# Refining a minibinder against a nucleoside 2-deoxyribosyltransferase

The starting design was a 74-residue minibinder with three helices and two strands. It settled into no reliable position on its target, a nucleoside 2-deoxyribosyltransferase from Pseudomonadota (possibly a single domain). All structures and binding effects here were computed, not measured.

Target: MHIPRRGFGPFAHSHWAIKDANLFKVLLAEWREPVRLPVVFQLDSPQRVRPNLLSAMMPFAGFDAVWGAIQRAATSNGMESGRADNRWDHPAIIQDVVALIDQAAIVVCDCTGKNANVFYEMGIAHALGKEVIIITQNPIDIPFDIAHLRHIRYLGNEQGVRQLEADLADRIAALRAFALP

Starting design: QPPPLFTQEDVAEVIRENGLEELLATFPPDEPPPILVIQKGEVQVVPHPDITEEQRRILARLKELVEERIRRKQ

Co-folded model of the target and the binder:
């Protein structure tokens, strides 16, 4: 019995063609490699939470202005901020990212562009019960399972980044006021 | 600094011993893999975008097997 070829004629775009070819190979091959294993984090020696740390999980290239807005919003609330290189192909970088999330009082996650590493980092933050502020330039980039959660949409231009700073500052202030006794 | 009690390699062994490699065949390389967070012997499975019901059941089974393996190592 043959595995039927999938006709994706309406999807002649290069991205669809590449994905179609990979799926086709998987369906036709009796191949056992490579197997993509789950990523494992063990937190049995938890870091002390730093009550004034805000950690940002975001795309790196092209986002310096957005990072600046996050830093200023944190500073205006008396918080320090941290950002780590989120290239998950380096074990030391992974360890730094996990520590930055684990120590954080607030985590900001920018879903713009559906960056897979940001999705990992957001998942870790949620599993650890962190206060997560979701921001994005495009709400469709937010994963479906969490699309019901509150988020801040911002435009990627200069005016939009200034508005983001103000909206973030307000959200941070609200979260900190709620946490005070 | 104490070494981790349960490693990436230990999870890979659990997968192989229990025939769960099919889990990985359903996660294309251009999508995030599943994430397990282990704390105090408990395993949390971080939600993966757009998972199927079958994938969800496999991850739930993996969680139970990893938790059992952790208990036996302690």
């Amino acid at each position: 019995m043959h595995i039927p070829r999938r006709g994706f004629g309406p999807f002649a775009h290069s991205h669809w063609a590449i994905k179609d070819a990979n799926l086709f190979k998987v369906l036709l091959a009796e191949w056992r490699e490579p197997v993509r294993l789950p990523v494992v984090f063990q937190l049995d020696s938890p870091q002390r939470v730093r009550p004034n740390l805000l950690s940002a999980m975001m795309p790196f290239a092209g986002f310096d202005a957005v990072w600046g807005a996050i830093q200023r919003a944190a500073t205006s609330n008396g918080m320090e901020s941290g950002r780590a290189d989120n290239r998950w192909d380096h074990p030391a970088i992974i360890q730094d990212v996990v520590a930055l999330i684990d120590q954080a009082a607030i985590v900001v996650c920018d879903c713009t562009g559906k960056n897979a590493n940001v999705f990992y980092e957001m998942g870790i933050a949620h599993a650890l019960g962190k206060e997560v502020i979701i921001i994005t330039q495009n709400p469709i980039d937010i994963p479906f399972d969490i699309a019901h959660l509150r988020h801040i949409r911002y435009l990627g231009n200069e005016q939009g980044v200034r508005q983001l700073e103000a909206d973030l500052a307000d959200r941070i202030a609200a979260l900190r006021a709620f946490a005070l006794p | 600094q104490p070494p981790p009690l349960f490693t990436q390699e230990d999870v890979a062994e659990v997968i192989r011993e229990n025939g769960l490699e099919e889990l990985l065949a359903t996660f294309p390389p251009d999508e995030p893999p599943p994430i397990l967070v282990i704390q105090k012997g408990e395993v949390q499975v971080v939600p993966h975008p757009d998972i199927t019901e079958e994938q969800r059941r496999i991850l739930a089974r993996l969680k139970e097997l990893v938790e059992e393996r952790i208990r036996r190592k302690q």

Every change was made to the binder, and each variant was compared with the best design so far, called the reference.

## Binder loops and helices

Leu24Lys + Asp50Glu altered the second helix and a loop, neither with assignable contacts. Predicted affinity was spared, but placement stayed uncertain and the reference was kept.

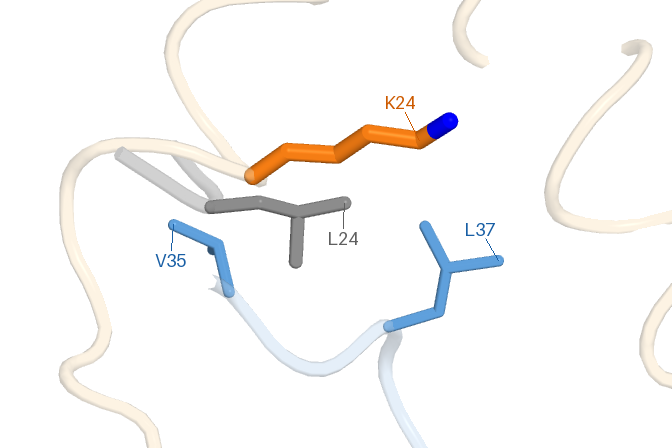
Leu24Lys near target Val35 and Leu37, binders superimposed, with the old side chain gray, the new orange and target residues blue. The close-ups each come from a single predicted structure, whose polar contacts are dashed; some don't hold up in repeat predictions, and the text doesn't count them.

Pro32Ile + Pro33Val + Pro49Lys replaced three loop prolines with no known partners. Computed affinity went down. Proline restricts the backbone, so added flexibility may have been costly.

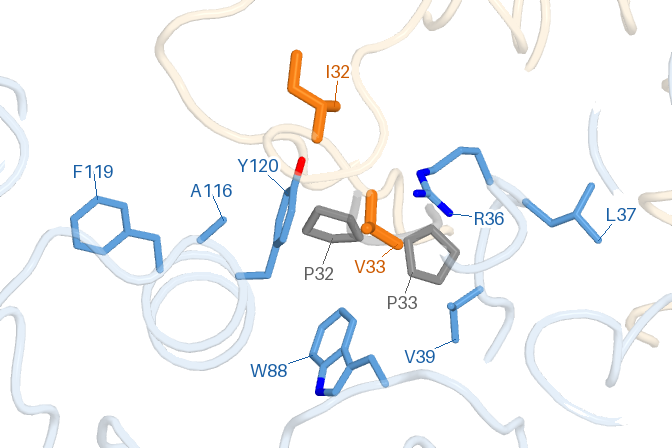
Pro32Ile and Pro33Val near target Arg36, Val39 and Tyr120.

Next came Leu5Phe + Glu31Gly, at two other unplaced loop positions. Predicted binding held, still without a dependable pose, and neither change was retained.

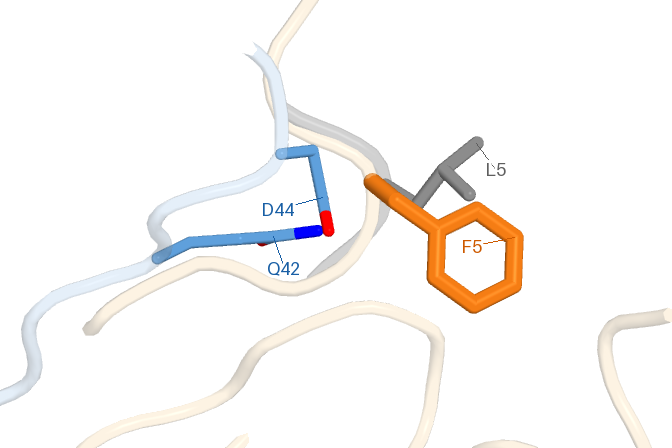
Leu5Phe near target Gln42 and Asp44, binders superimposed.

Ile15Leu + Pro33Ala + Leu36Val altered the first helix, a loop and the first strand. The modelled grip loosened, with no contacts to explain why.

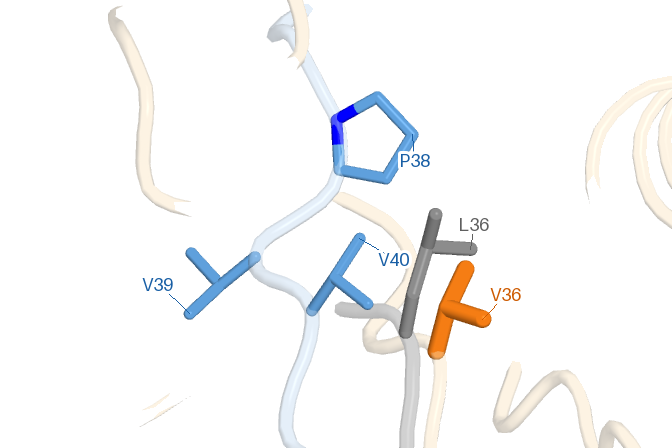
Leu36Val near target Pro38, Val39 and Val40, binders superimposed.

Phe27Gln + Leu62Phe removed an aromatic ring from a loop and added one to the third helix. Predicted binding shifted unfavorably, and the pose remained unresolved.

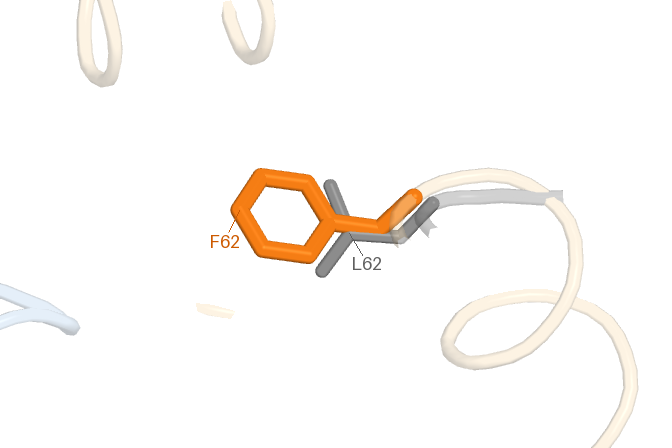
Leu62Phe, binders superimposed, with no target residue close enough to draw.

## The first strand and its neighbors

Ile35Val + Ile38Asn shortened one unplaced strand isoleucine and made another polar. This variant was predicted to be the weaker binder, perhaps through lost hydrophobic surface.

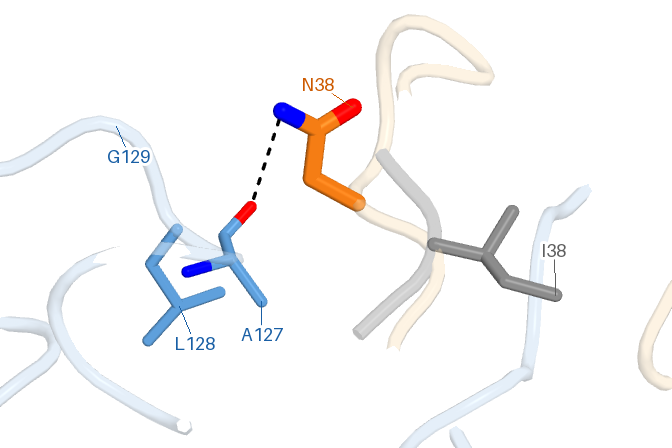
Ile38Asn near target Ala127, Leu128 and Gly129, binders superimposed.

Leu5Thr + Pro32Asp + Pro33Val returned to the loops. It compromised predicted affinity. No contacts could be assigned, but every variant replacing Pro33 had fared worse, always alongside other changes.

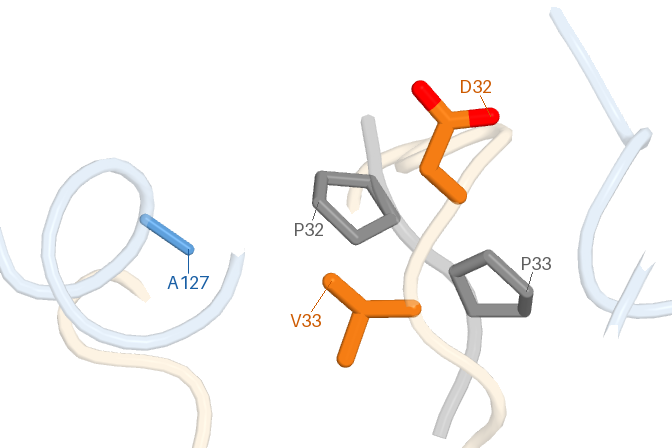
Pro32Asp and Pro33Val near target Ala127, binders superimposed.

Ile35Pro + Ile38Met revisited the strand isoleucines. Computed affinity fell, again without a settled pose. Proline lacks a backbone NH and may have disrupted the strand.

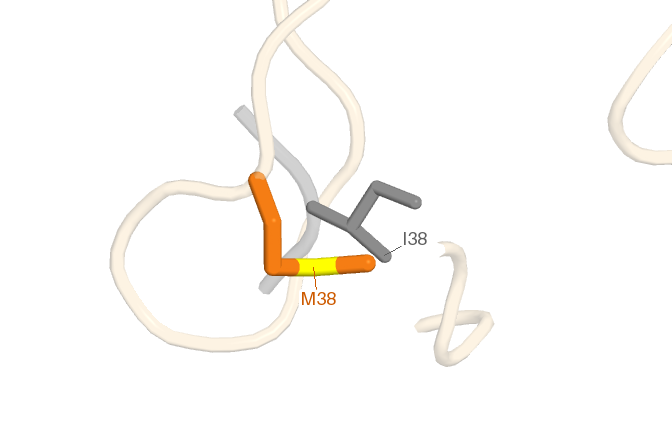
Ile38Met, binders superimposed, with no target residue close enough to draw.

Ala25Arg + Gln39Arg + Gln44Met changed the second helix and both strands, all still without known partners. Predicted binding improved, and this became the reference. A credible pose emerged: Arg39 lay against target Leu43 and formed a salt bridge with target Asp102, Met44 covered target Ala127 and Leu128, and Arg25 grazed target Val35. Charge pairing and hydrophobic contact plausibly anchored the binder together.

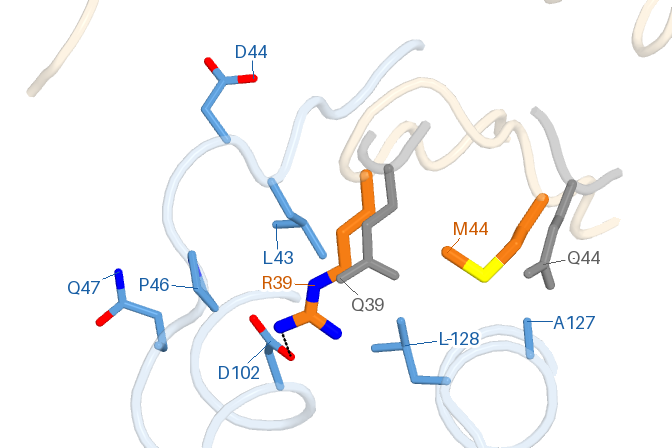
Gln39Arg and Gln44Met near target Leu43, Asp102, Ala127 and Leu128.

Pro4Leu + Ile35Lys replaced a proline resting on target Gln42 and an isoleucine nestled against target Phe41, Trp88 and Tyr120. The modelled grip loosened greatly, and the pose was lost. Burying a charge in that aromatic patch was the likelier cause, although it was not tested alone.

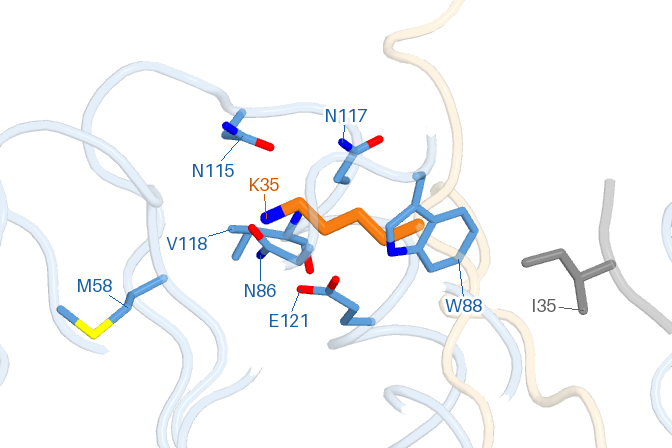
Ile35Lys near target Met58, Trp88 and Glu121, binders superimposed.

Arg25Ala + Pro32Arg + Arg39Gly removed the light touch on target Val35 and the bridge to target Asp102. It also replaced a proline that met target Ala116 and Tyr120, hydrogen bonding to the latter through its backbone. Predicted binding shifted unfavorably and placement became uncertain, though any of the three could have contributed.

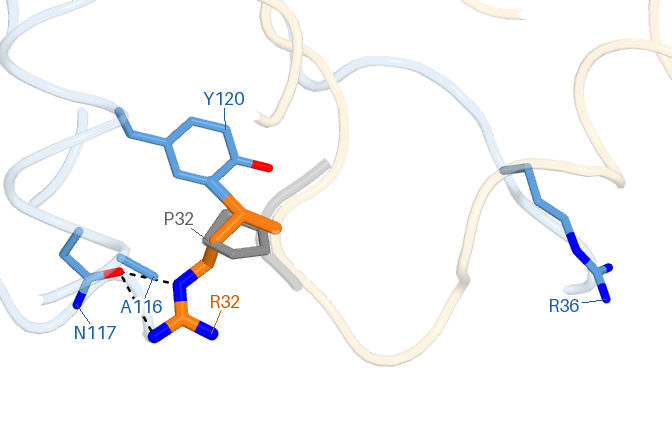
Pro32Arg near target Arg36, Ala116 and Tyr120.

## Around target Pro38 and Tyr120

In Gln8Leu + Lys40Gln, the old glutamine had leaned on target Val40 and hydrogen bonded to the backbone of target Pro38 and Val40, while the lysine had no lasting partner. The variant was the weaker predicted binder and had no reliable pose. Leucine's side chain cannot form those hydrogen bonds, which probably mattered.

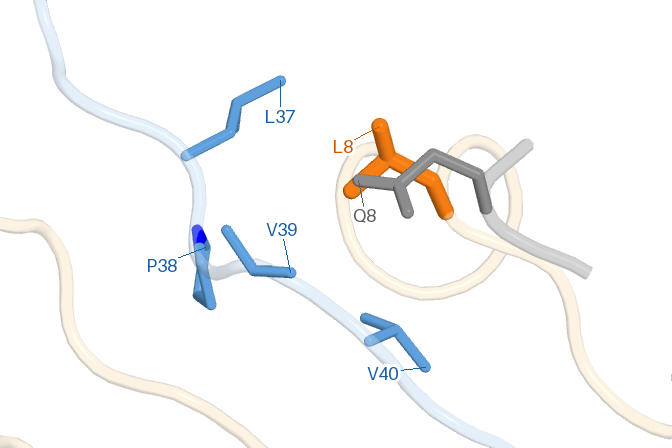
Gln8Leu near target Pro38 and Val40.

Glu31Arg + Val37Leu + His48Phe changed residues that had, respectively, bonded through the backbone to target Arg36, touched target Leu43 and rested on target Tyr120. It boosted predicted affinity and became the reference. Arg31 and Phe48 kept those contacts, while Leu37 reached target Phe41, Ile124 and Leu128. Elsewhere, binder Ile35, Leu36 and Asp50 gained contacts with target Ile124, Val40 and Phe144, respectively. Fuller hydrophobic packing may explain the gain.

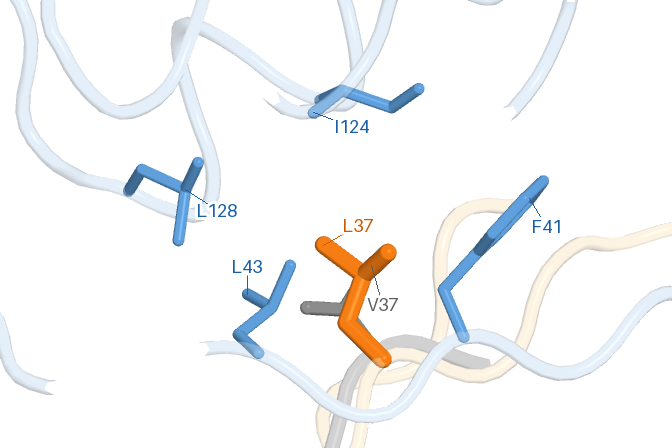
Val37Leu among target Phe41, Leu43, Ile124 and Leu128.

Pro34Ile + Leu59Ala replaced a strand proline that shared a backbone hydrogen bond with target Val39, and a third-helix leucine with no persistent contact. Computed affinity rose, and both changes were carried forward. Ile34 kept the bond and added contact with target Pro38, while Ala59 stayed uninvolved. The adjoining loop rearranged, with Arg31 giving up its bond to target Arg36 and taking over Pro32's packing against target Tyr120. Isoleucine's preference for strands may have helped.

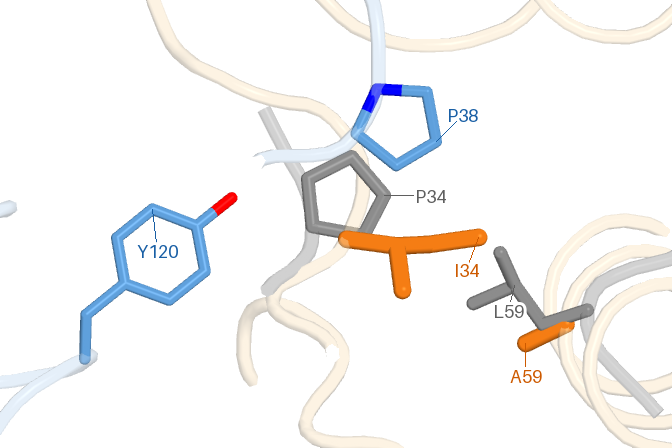
Pro34Ile and Leu59Ala, with target Pro38 and Tyr120.

## The flanks of the strand pairing

Arg25Ala + Arg39Gly removed two arginines. Arg25 had covered target Val35 and bonded to the backbone of target Glu33. Arg39 had engaged target Leu43, Gln47 and Asp102. Predicted binding worsened sharply. Ala25 only brushed target Arg36, and Gly39 scarcely reached target Leu43. The lost polar anchors likely explain this, and suggest that Pro32Arg need not have caused the earlier decline.

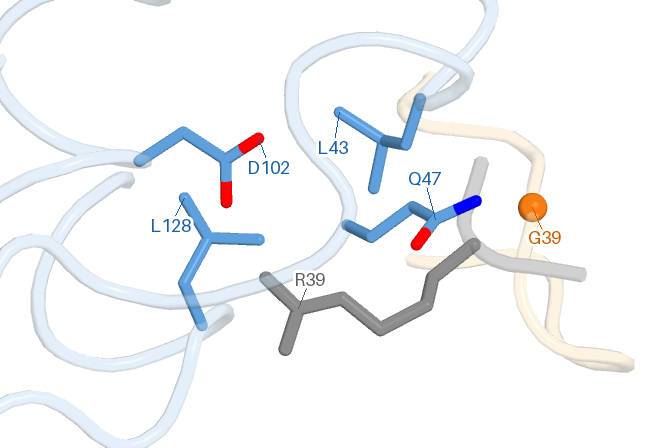
Arg39Gly near target Leu43, Gln47 and Asp102.

Pro2Arg + Val11Leu altered a proline with no regular partner and a first-helix valine touching target Val40. The modelled grip tightened, making this the reference. Arg2 found no steady partner either, but Leu11 spanned target Pro38, Val39 and Val40, so its longer reach was the more plausible contributor. Binder Arg31 also gained a hydrogen bond to target Tyr120, while Leu37 lost contact with target Ile124.

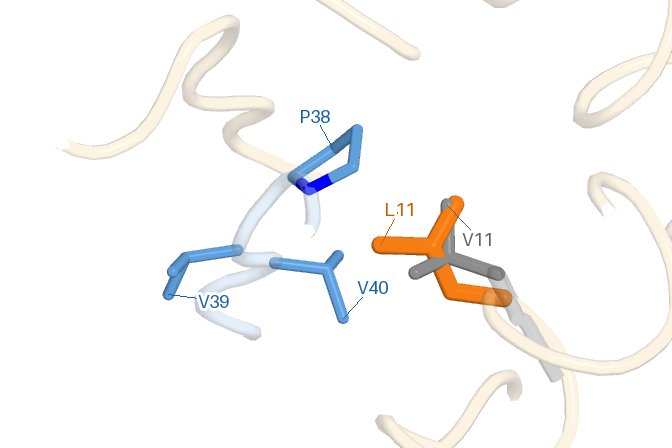
Val11Leu against target Pro38, Val39 and Val40.

Asp30Ser + Arg31His + Lys40Val changed three loop residues. Asp30 had skimmed target Arg36, Arg31 had pressed against and bonded to target Tyr120, and Lys40 had no stable contact. Predicted binding shifted unfavorably. Ser30 and Val40 made only glancing contacts, and His31 merely grazed target Arg36 and Tyr120. Histidine was probably too short to stand in for arginine.

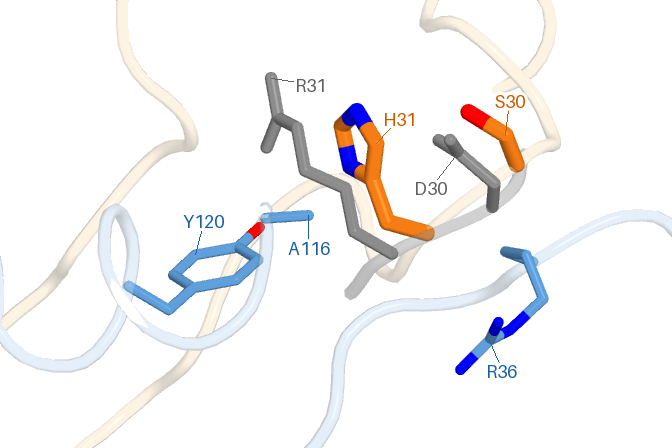
Arg31His and Asp30Ser near target Arg36, Ala116 and Tyr120.

## The whole interface

The best design was the Pro2Arg + Val11Leu variant, which also carried Ala25Arg + Glu31Arg + Pro34Ile + Val37Leu + Gln39Arg + Gln44Met + His48Phe + Leu59Ala. It was predicted to bind far better than the start, with a well-defined interface.

Final design: QRPPLFTQEDLAEVIRENGLEELLRTFPPDRPPIILLIRKGEVMVVPFPDITEEQRRIAARLKELVEERIRRKQ

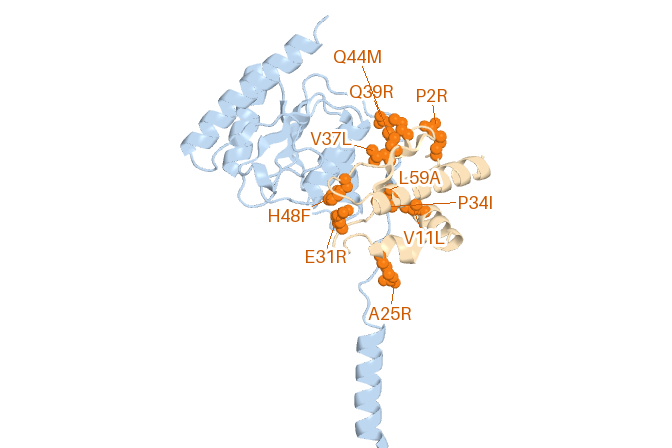
The final complex, with the target pale blue, the binder pale orange and side chains differing from the start as orange spheres.

The predictions favored a binder strand that pairs, through the backbone at positions 34, 36 and 38, with target Val39, Phe41 and Leu43. They favored hydrophobic side chains along it: binder Ile35 against target Phe41, Trp88 and Tyr120, and binder Leu37 against target Phe41 and Leu128. Binder Leu11 and Ile34 covered target Pro38, while binder Pro32, Pro33 and Phe48 gathered around target Tyr120.

Around this core, they favored long polar side chains: binder Arg39 for target Asp102, Arg31 for target Tyr120, and Arg25 and Gln8 for exposed target backbone. They argued against charge or proline at binder position 35, replacing Pro32 or Pro33, making position 8 nonpolar, and shortening those arginines. Because changes always came in groups, each single-position preference remains an inference.